# Side-chain changes in a minibinder against a DUF3144 protein

A tyrosine on one of the target's helices marks the site examined here, with acidic residues to one side and a mixture of polar and hydrophobic residues to the other. The target was a DUF3144 domain-containing protein from Thiotrichaceae, and the starting design was a helical minibinder of 87 residues. Every structure and binding outcome described here was computed rather than measured.

Target sequence: MSKKQSSSQDNDPEFWDLAEKFIELANTSVDTSDLGKVGAAMLYAAARFNTFVVAASSLDRKEFIEDADDTMDYLSKQFRHMLGDNLRDFKDNYKVYIKHDDEQPE

Starting design: SRREDRERALRMLEEARRVKEEKGPMSEEFRRRFREAVEYTLELVATDRGLLSLLAPALYARAFLGAGGDVSEDLELLIKRARRALR

Predicted complex (target, then binder):
Amino acid sequence: MSKKQSSSQDNDPEFWDLAEKFIELANTSVDTSDLGKVGAAMLYAAARFNTFVVAASSLDRKEFIEDADDTMDYLSKQFRHMLGDNLRDFKDNYKVYIKHDDEQPE
Amino acid sequence: SRREDRERALRMLEEARRVKEEKGPMSEEFRRRFREAVEYTLELVATDRGLLSLLAPALYARAFLGAGGDVSEDLELLIKRARRALR
């Protein structure tokens, strides 16, 4: 599940190190659970923690509620962009990332 | 003053938007200007509670700039919130 490094000037290794730690936790968690449950849990955790970030950055409850549509729109679009990038990466590198047991040994 | 600082933040964001429209969202000049505007915004939020609604968008913008992503959505949200703070 490695992500190819961009050659751009905006390479922030701390961001990618954090992302790798979350992915590593997910990969090890599959051993005591399953892919579907771990994936769903990651989606929930992302929603919950990012809601906290927005709430903690709001002046009060009223502002948090008033901005809820903006919050939903922003976070959904950001996730959509990241998901789209990863779908393209997996399309282009499928055989590198995915090995099926016993079905296709090449 | 706080109002002058808020106006400066908005001008920096709007100038970054102008550069984005001219040179594209992945251009080095746009991203440099936007990063400067984001860092200035983060500095102001530390002492101006009227700008608190810009904190999360600015933190996300800085993170996604560092990740090499398209930050057009971040820019628009920051402009929207900066304008609100000046009304």

Each step made a mutation in the running best, initially the starting design, and was judged against it.

## 1. G66S

As I read the prediction, G66S made no difference to binding. In the binder's third helix, G66 had formed a backbone-to-backbone hydrogen bond with target D12, a loop residue. Serine rested against D12 instead, apparently an even exchange, and the mutation was not kept.

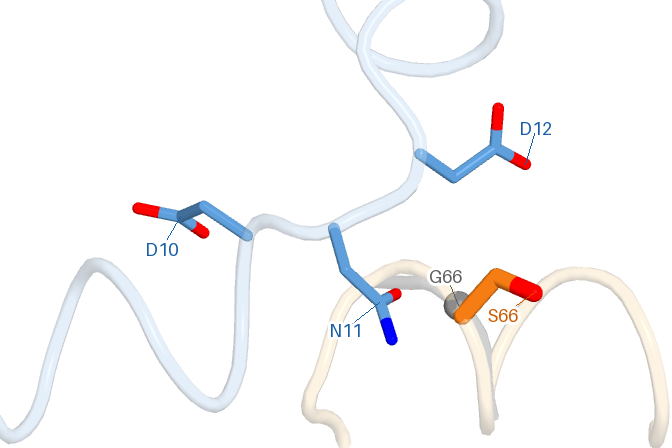
G66S beside target D10, N11 and D12, with the old side chain in gray, the new one in orange and target residues in blue. Throughout, dashed lines are the polar contacts of just the one model drawn; a bond that most other predictions lack is treated as absent in the text.

## 2. R31N

With R31N, the binder was predicted to hold the target just as firmly. R31, in the second helix, had formed a salt bridge with target D10, whereas the shorter, neutral asparagine found no lasting partner. That bridge seemed dispensable, perhaps because binder R35 also paired with D10. The running best was unchanged.

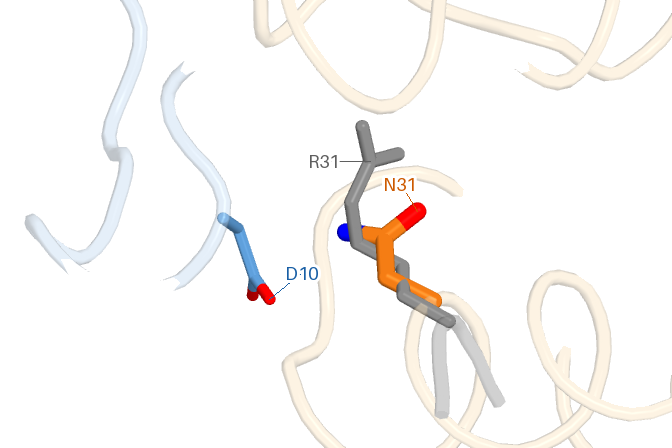
R31N and target D10.

## 3. K80R

K80R was classed as neutral for predicted affinity. Lysine and arginine at this position in the fourth helix both formed a salt bridge with target D70, suggesting that either positive group could serve. Lysine was retained.

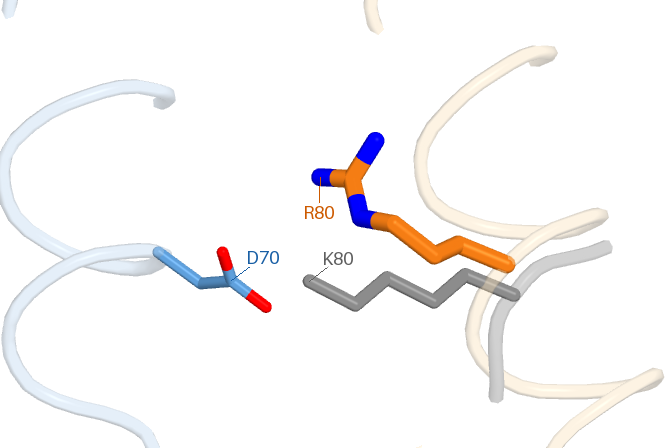
K80R and target D70.

## 4. Y60Q

In my reading, Y60Q was a loss for predicted binding and so was set aside. Y60, in the third helix, had hydrogen-bonded to target N50 while packing against target V53, Y74 and L75. Glutamine bonded to both N50 and Y74 but gave up the packing, which polar contacts apparently could not replace. Among other shifts, the salt bridges from binder R35 to target D10 and from binder R81 to target D70 disappeared.

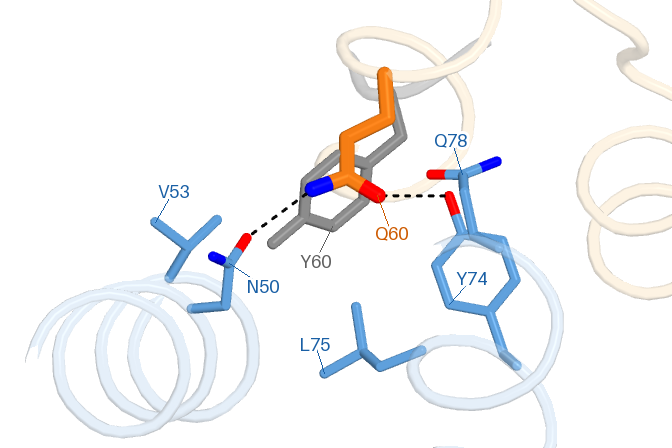
Y60Q among target N50, V53, Y74, L75 and Q78.

## 5. Y60H

With Y60H, the modelled binder held the target less firmly. Histidine also hydrogen-bonded to target N50 and Y74, but its smaller, more polar ring did not reproduce the tyrosine's packing. New contacts from binder A56 to target V54 and binder F64 to target F15 did not compensate, and tyrosine stayed.

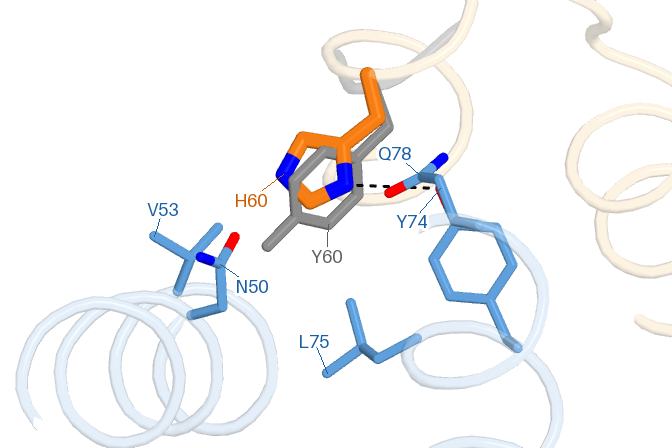
Y60H among target N50, V53, Y74, L75 and Q78.

## 6. Y60I

Y60I fell into the affinity-reducing class in the predictions and was discarded. Isoleucine only grazed target N50, Y74 and Q78, and its side chain could not hydrogen-bond. Together, the replacements suggested that position 60 needed more than polarity or hydrophobicity alone, and that tyrosine suited it by combining a broad ring with a hydroxyl at its tip.

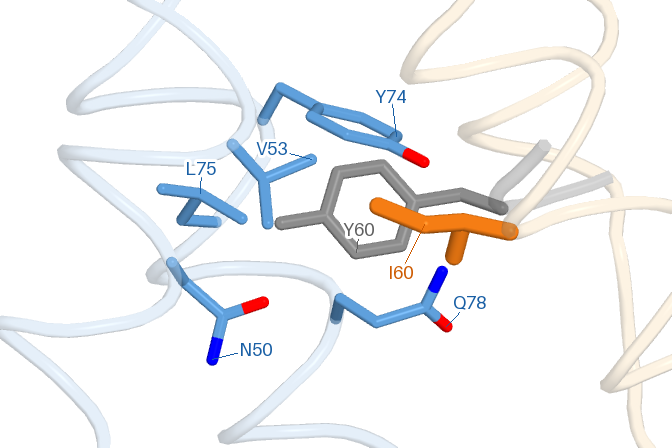
Y60I among target N50, V53, Y74, L75 and Q78.

## 7. E73D

I took E73D to be inconsequential for predicted binding. E73, in the binder's fourth helix, had lain against target K77. Aspartate preserved the charge but, being shorter, made only glancing contact with target K77, Q78 and H81. Close packing here appeared to matter little, and glutamate remained.

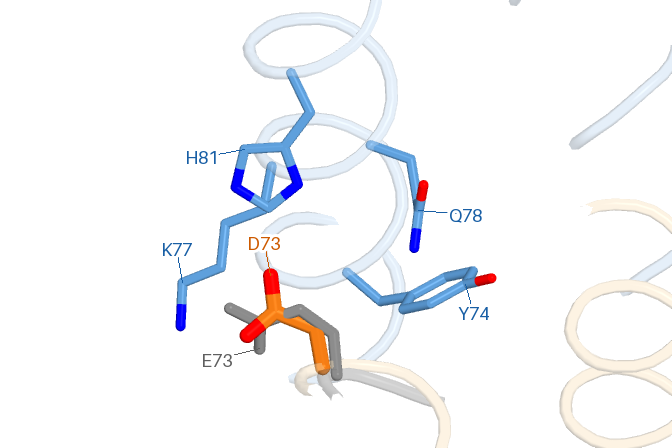
E73D near target Y74, K77, Q78 and H81.

## 8. D74Y

With D74Y, the binder's computed hold on the target was about as firm as before. Binder D74, in the fourth helix, had hydrogen-bonded to target Y74 and Q78 and packed against the former. The new tyrosine packed against both and kept only the bond to Q78. Added surface may have offset the lost bond, and the mutation was not adopted.

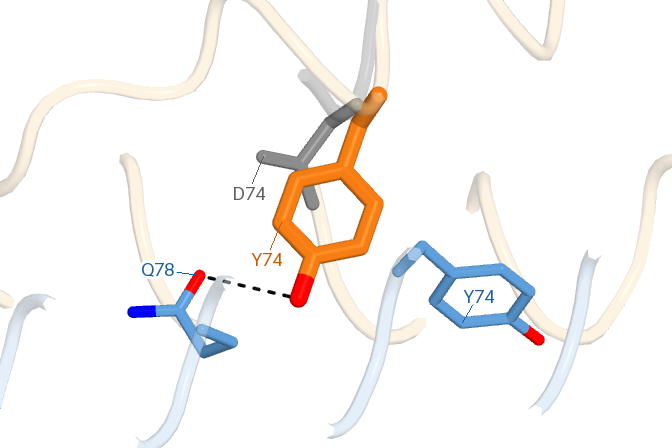
Binder D74Y beside target Y74 and Q78.

## 9. L55R

L55R was classed as enhancing predicted affinity and entered the running best. L55, in the third helix, had packed against target S57, which arginine only brushed, while a backbone hydrogen bond appeared between binder S53 and S57. These contacts did not clearly explain the gain. Added positive charge may have suited the acidic target.

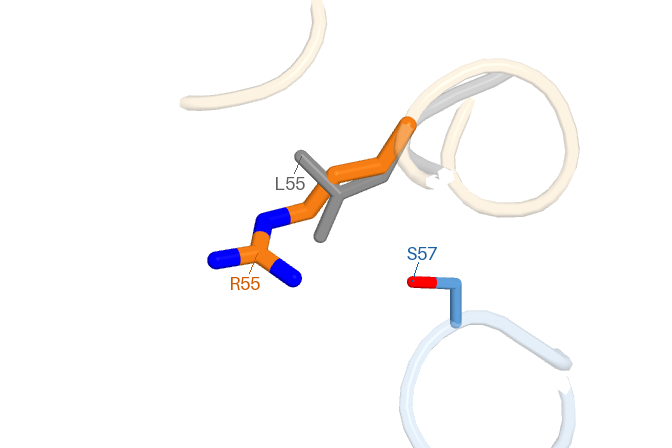
L55R and target S57.

## 10. R35Y

To my eye, R35Y left predicted binding where it was. In the running best, R35 of the second helix was barely in contact with target D10, and tyrosine was similarly distant from target S8. Binder R31 also lost its bridge to D10, again suggesting that pairing with this loop contributed little. Arginine was retained.

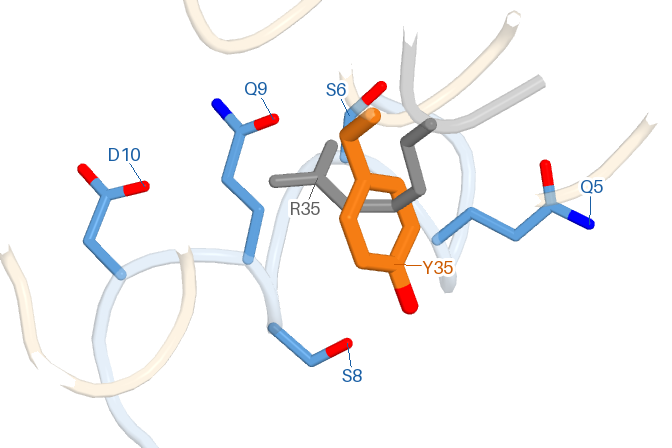
R35Y near target Q5, S6, S8, Q9 and D10.

## 11. E73K

With E73K, the binder was predicted to grip the target less firmly. In the running best, E73 packed against target Y74 and K77 and formed a salt bridge with K77. Lysine still lay against K77 but brought like charges together. Repulsion was the likely cost, and the mutation was dropped.

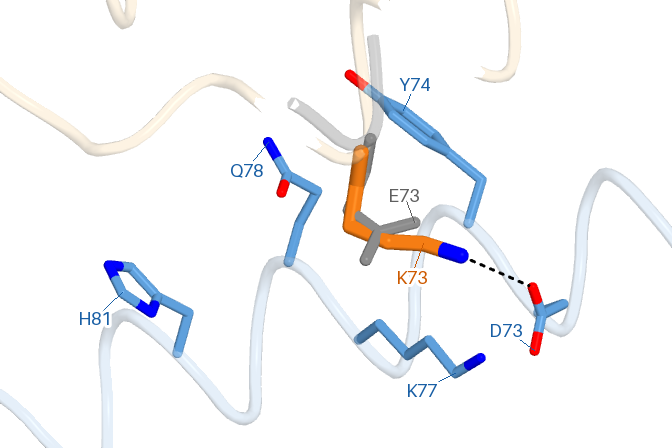
Binder E73K near target D73, Y74, K77, Q78 and H81.

## 12. A67S

A67S proved neutral for computed affinity and was not carried forward. A67, in the third helix, sat against the aromatic target residues F15 and W16, and serine did the same. The patch seemed to tolerate a hydroxyl on a side chain that remained small.

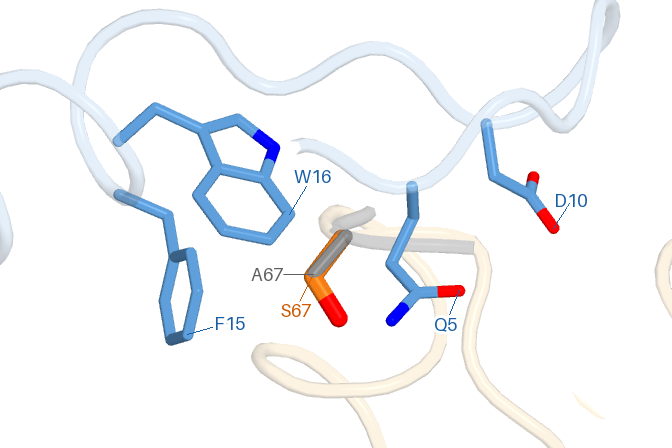
A67S near target Q5, D10, F15 and W16.

## 13. E73D

E73D, now made alongside R55, again struck me as immaterial to predicted binding. Aspartate lost the salt bridge to target K77 and the contact with target Y74, but packed against K77 and hydrogen-bonded to target H81. Avoiding a positive charge here thus seemed more important than any particular contact. Glutamate stayed.

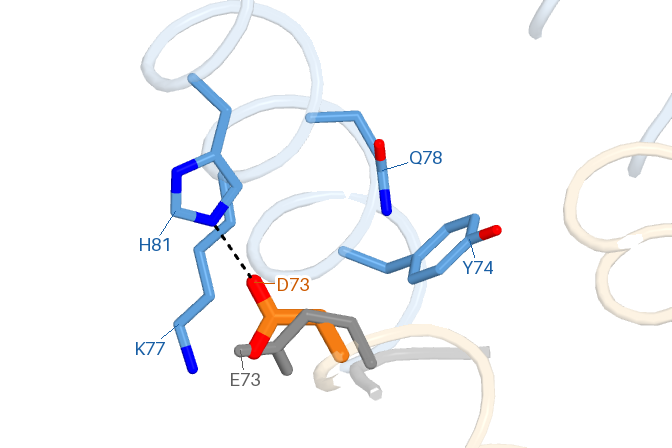
E73D beside target Y74, K77, Q78 and H81.

## 14. K80E

With K80E, the modelled hold on the target loosened. The salt bridge to target D70 gave way to an encounter between negative charges, and binder E73 lost its packing against target Y74. Since arginine had been tolerated, the charge reversal was the probable cause. The mutation was rejected.

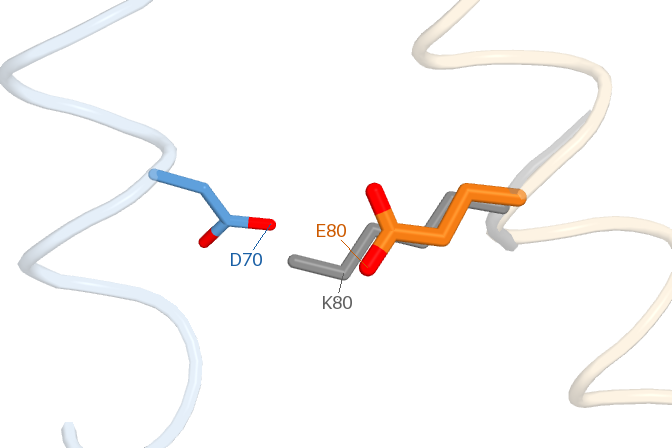
K80E and target D70.

## 15. R81M

R81M ranked as affinity-reducing in the computation and was not kept. R81, in the fourth helix, had packed against target D67 and formed salt bridges with target D67 and D70. Methionine, long but uncharged, scarcely reached D67. Binder R84 also lost its bridge to target E63, and binder E73 its packing, so R81 may have helped seat the whole helix.

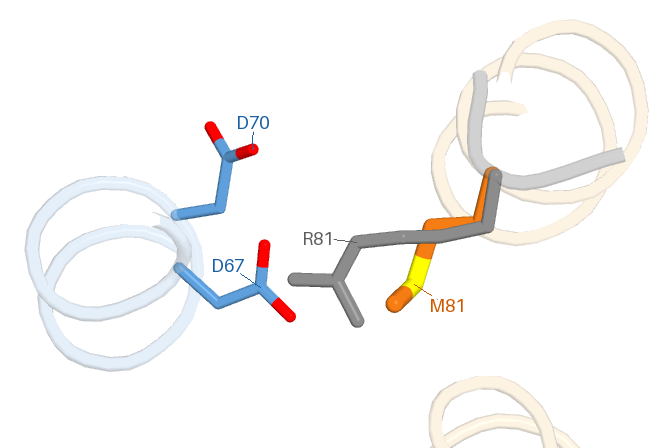
R81M beside target D67 and D70.

## 16. A67L

I read A67L as a setback for predicted binding. Leucine packed against target F15 and W16 just as alanine had, so the contacts alone did not explain the result. Given that serine was tolerated, the likeliest reason was too little room for a bulky side chain, even a hydrophobic one. Alanine remained.

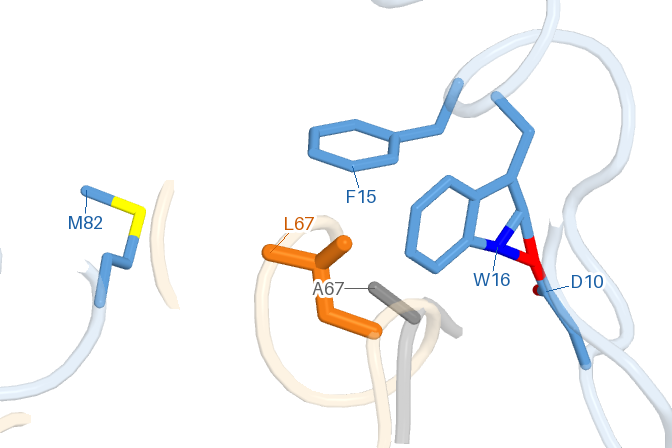
A67L near target D10, F15, W16 and M82.

## 17. R84G

With R84G, the binder was expected to hold the target less tightly, and the mutation was discarded. Near the end of the fourth helix, R84 had formed salt bridges with target E63 and D67, while glycine made no stable contact. The lost charge pairing probably mattered, although glycine's tendency to weaken helices could also have contributed.

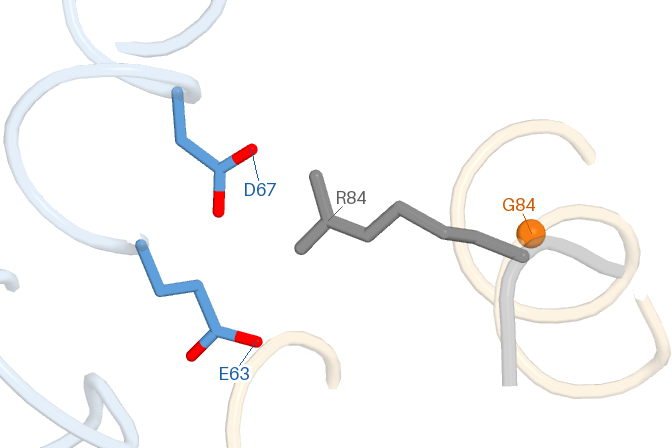
R84G beside target E63 and D67.

## 18. D74S

D74S was classed as affinity-enhancing in the prediction and joined L55R in the running best. Serine kept the packing and hydrogen bond with target Y74 but not the bond to target Q78. Binder L77 gained contact with target D70, while binder E73 lost its bridge to target K77. Tyrosine had also removed the charge, without benefit, so the advantage may have come from being both small and neutral, allowing the helix to settle differently.

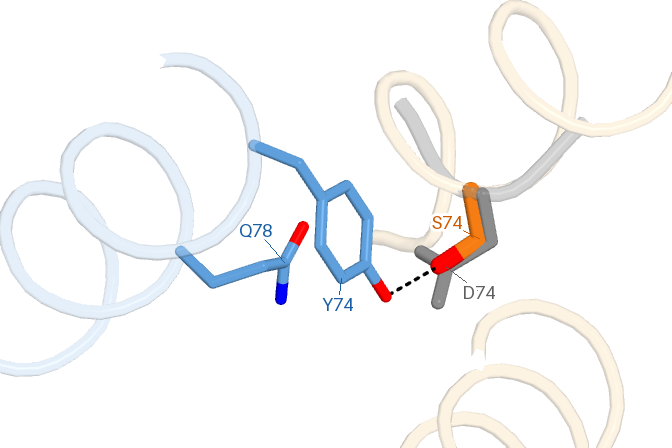
Binder D74S beside target Y74 and Q78.

## 19. L52S

As I read the model, L52S was a gain for binding, and it was carried forward. L52, in the third helix, had packed against target S57 and S58. Serine instead touched target L59 and hydrogen-bonded to target E63. Binder R55 shifted its hydrogen bond to the backbone of S57, binder D70 formed a backbone hydrogen bond to target Q78, and binder E73 bonded to target H81. A small hydroxyl-bearing residue plausibly suited this largely polar edge better than leucine and let the interface readjust.

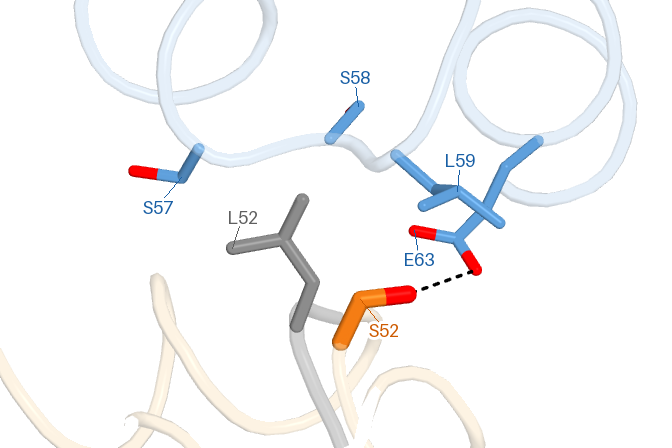
L52S near target S57, S58, L59 and E63.

## What the target favored

The best design overall carried L52S+L55R+D74S. It was predicted to bind far better than the starting design, with a confidently modelled interface.

Final design: SRREDRERALRMLEEARRVKEEKGPMSEEFRRRFREAVEYTLELVATDRGLSSLRAPALYARAFLGAGGDVSESLELLIKRARRALR

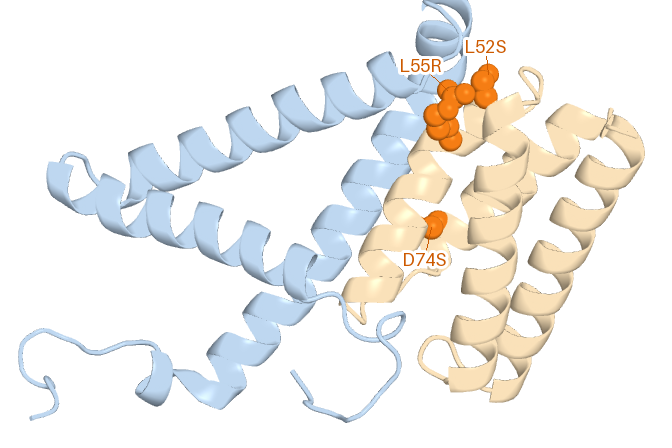
The final complex, with the target in pale blue, the binder in pale orange and side chains that differ from the start as orange spheres.

The predictions favored an interface carried by the binder's third and fourth helices. At its center they preferred tyrosine at binder position 60, bonded to target N50 and packed against target V53, Y74 and L75. Binder position 67 suited a small residue, alanine or serine, against target F15 and W16. Binder F64 and L77 supplied further packing but were never varied.

Along the fourth helix, the models favored lysine or arginine at binder position 80 and arginine at 81 and 84, facing the acidic stretch around target D67 and D70. Either acidic residue served at binder position 73, near target K77. Serine was preferred at binder positions 52 and 74, and arginine at 55, although the basis of that last preference remained unclear. Contacts from binder positions 31, 35 and 66 to the target's N-terminal loop tolerated change.

The predictions argued against replacing binder Y60 with smaller residues, adding bulk at binder position 67, stripping positive charge from the end of the fourth helix, or placing like charges opposite target D70 and K77.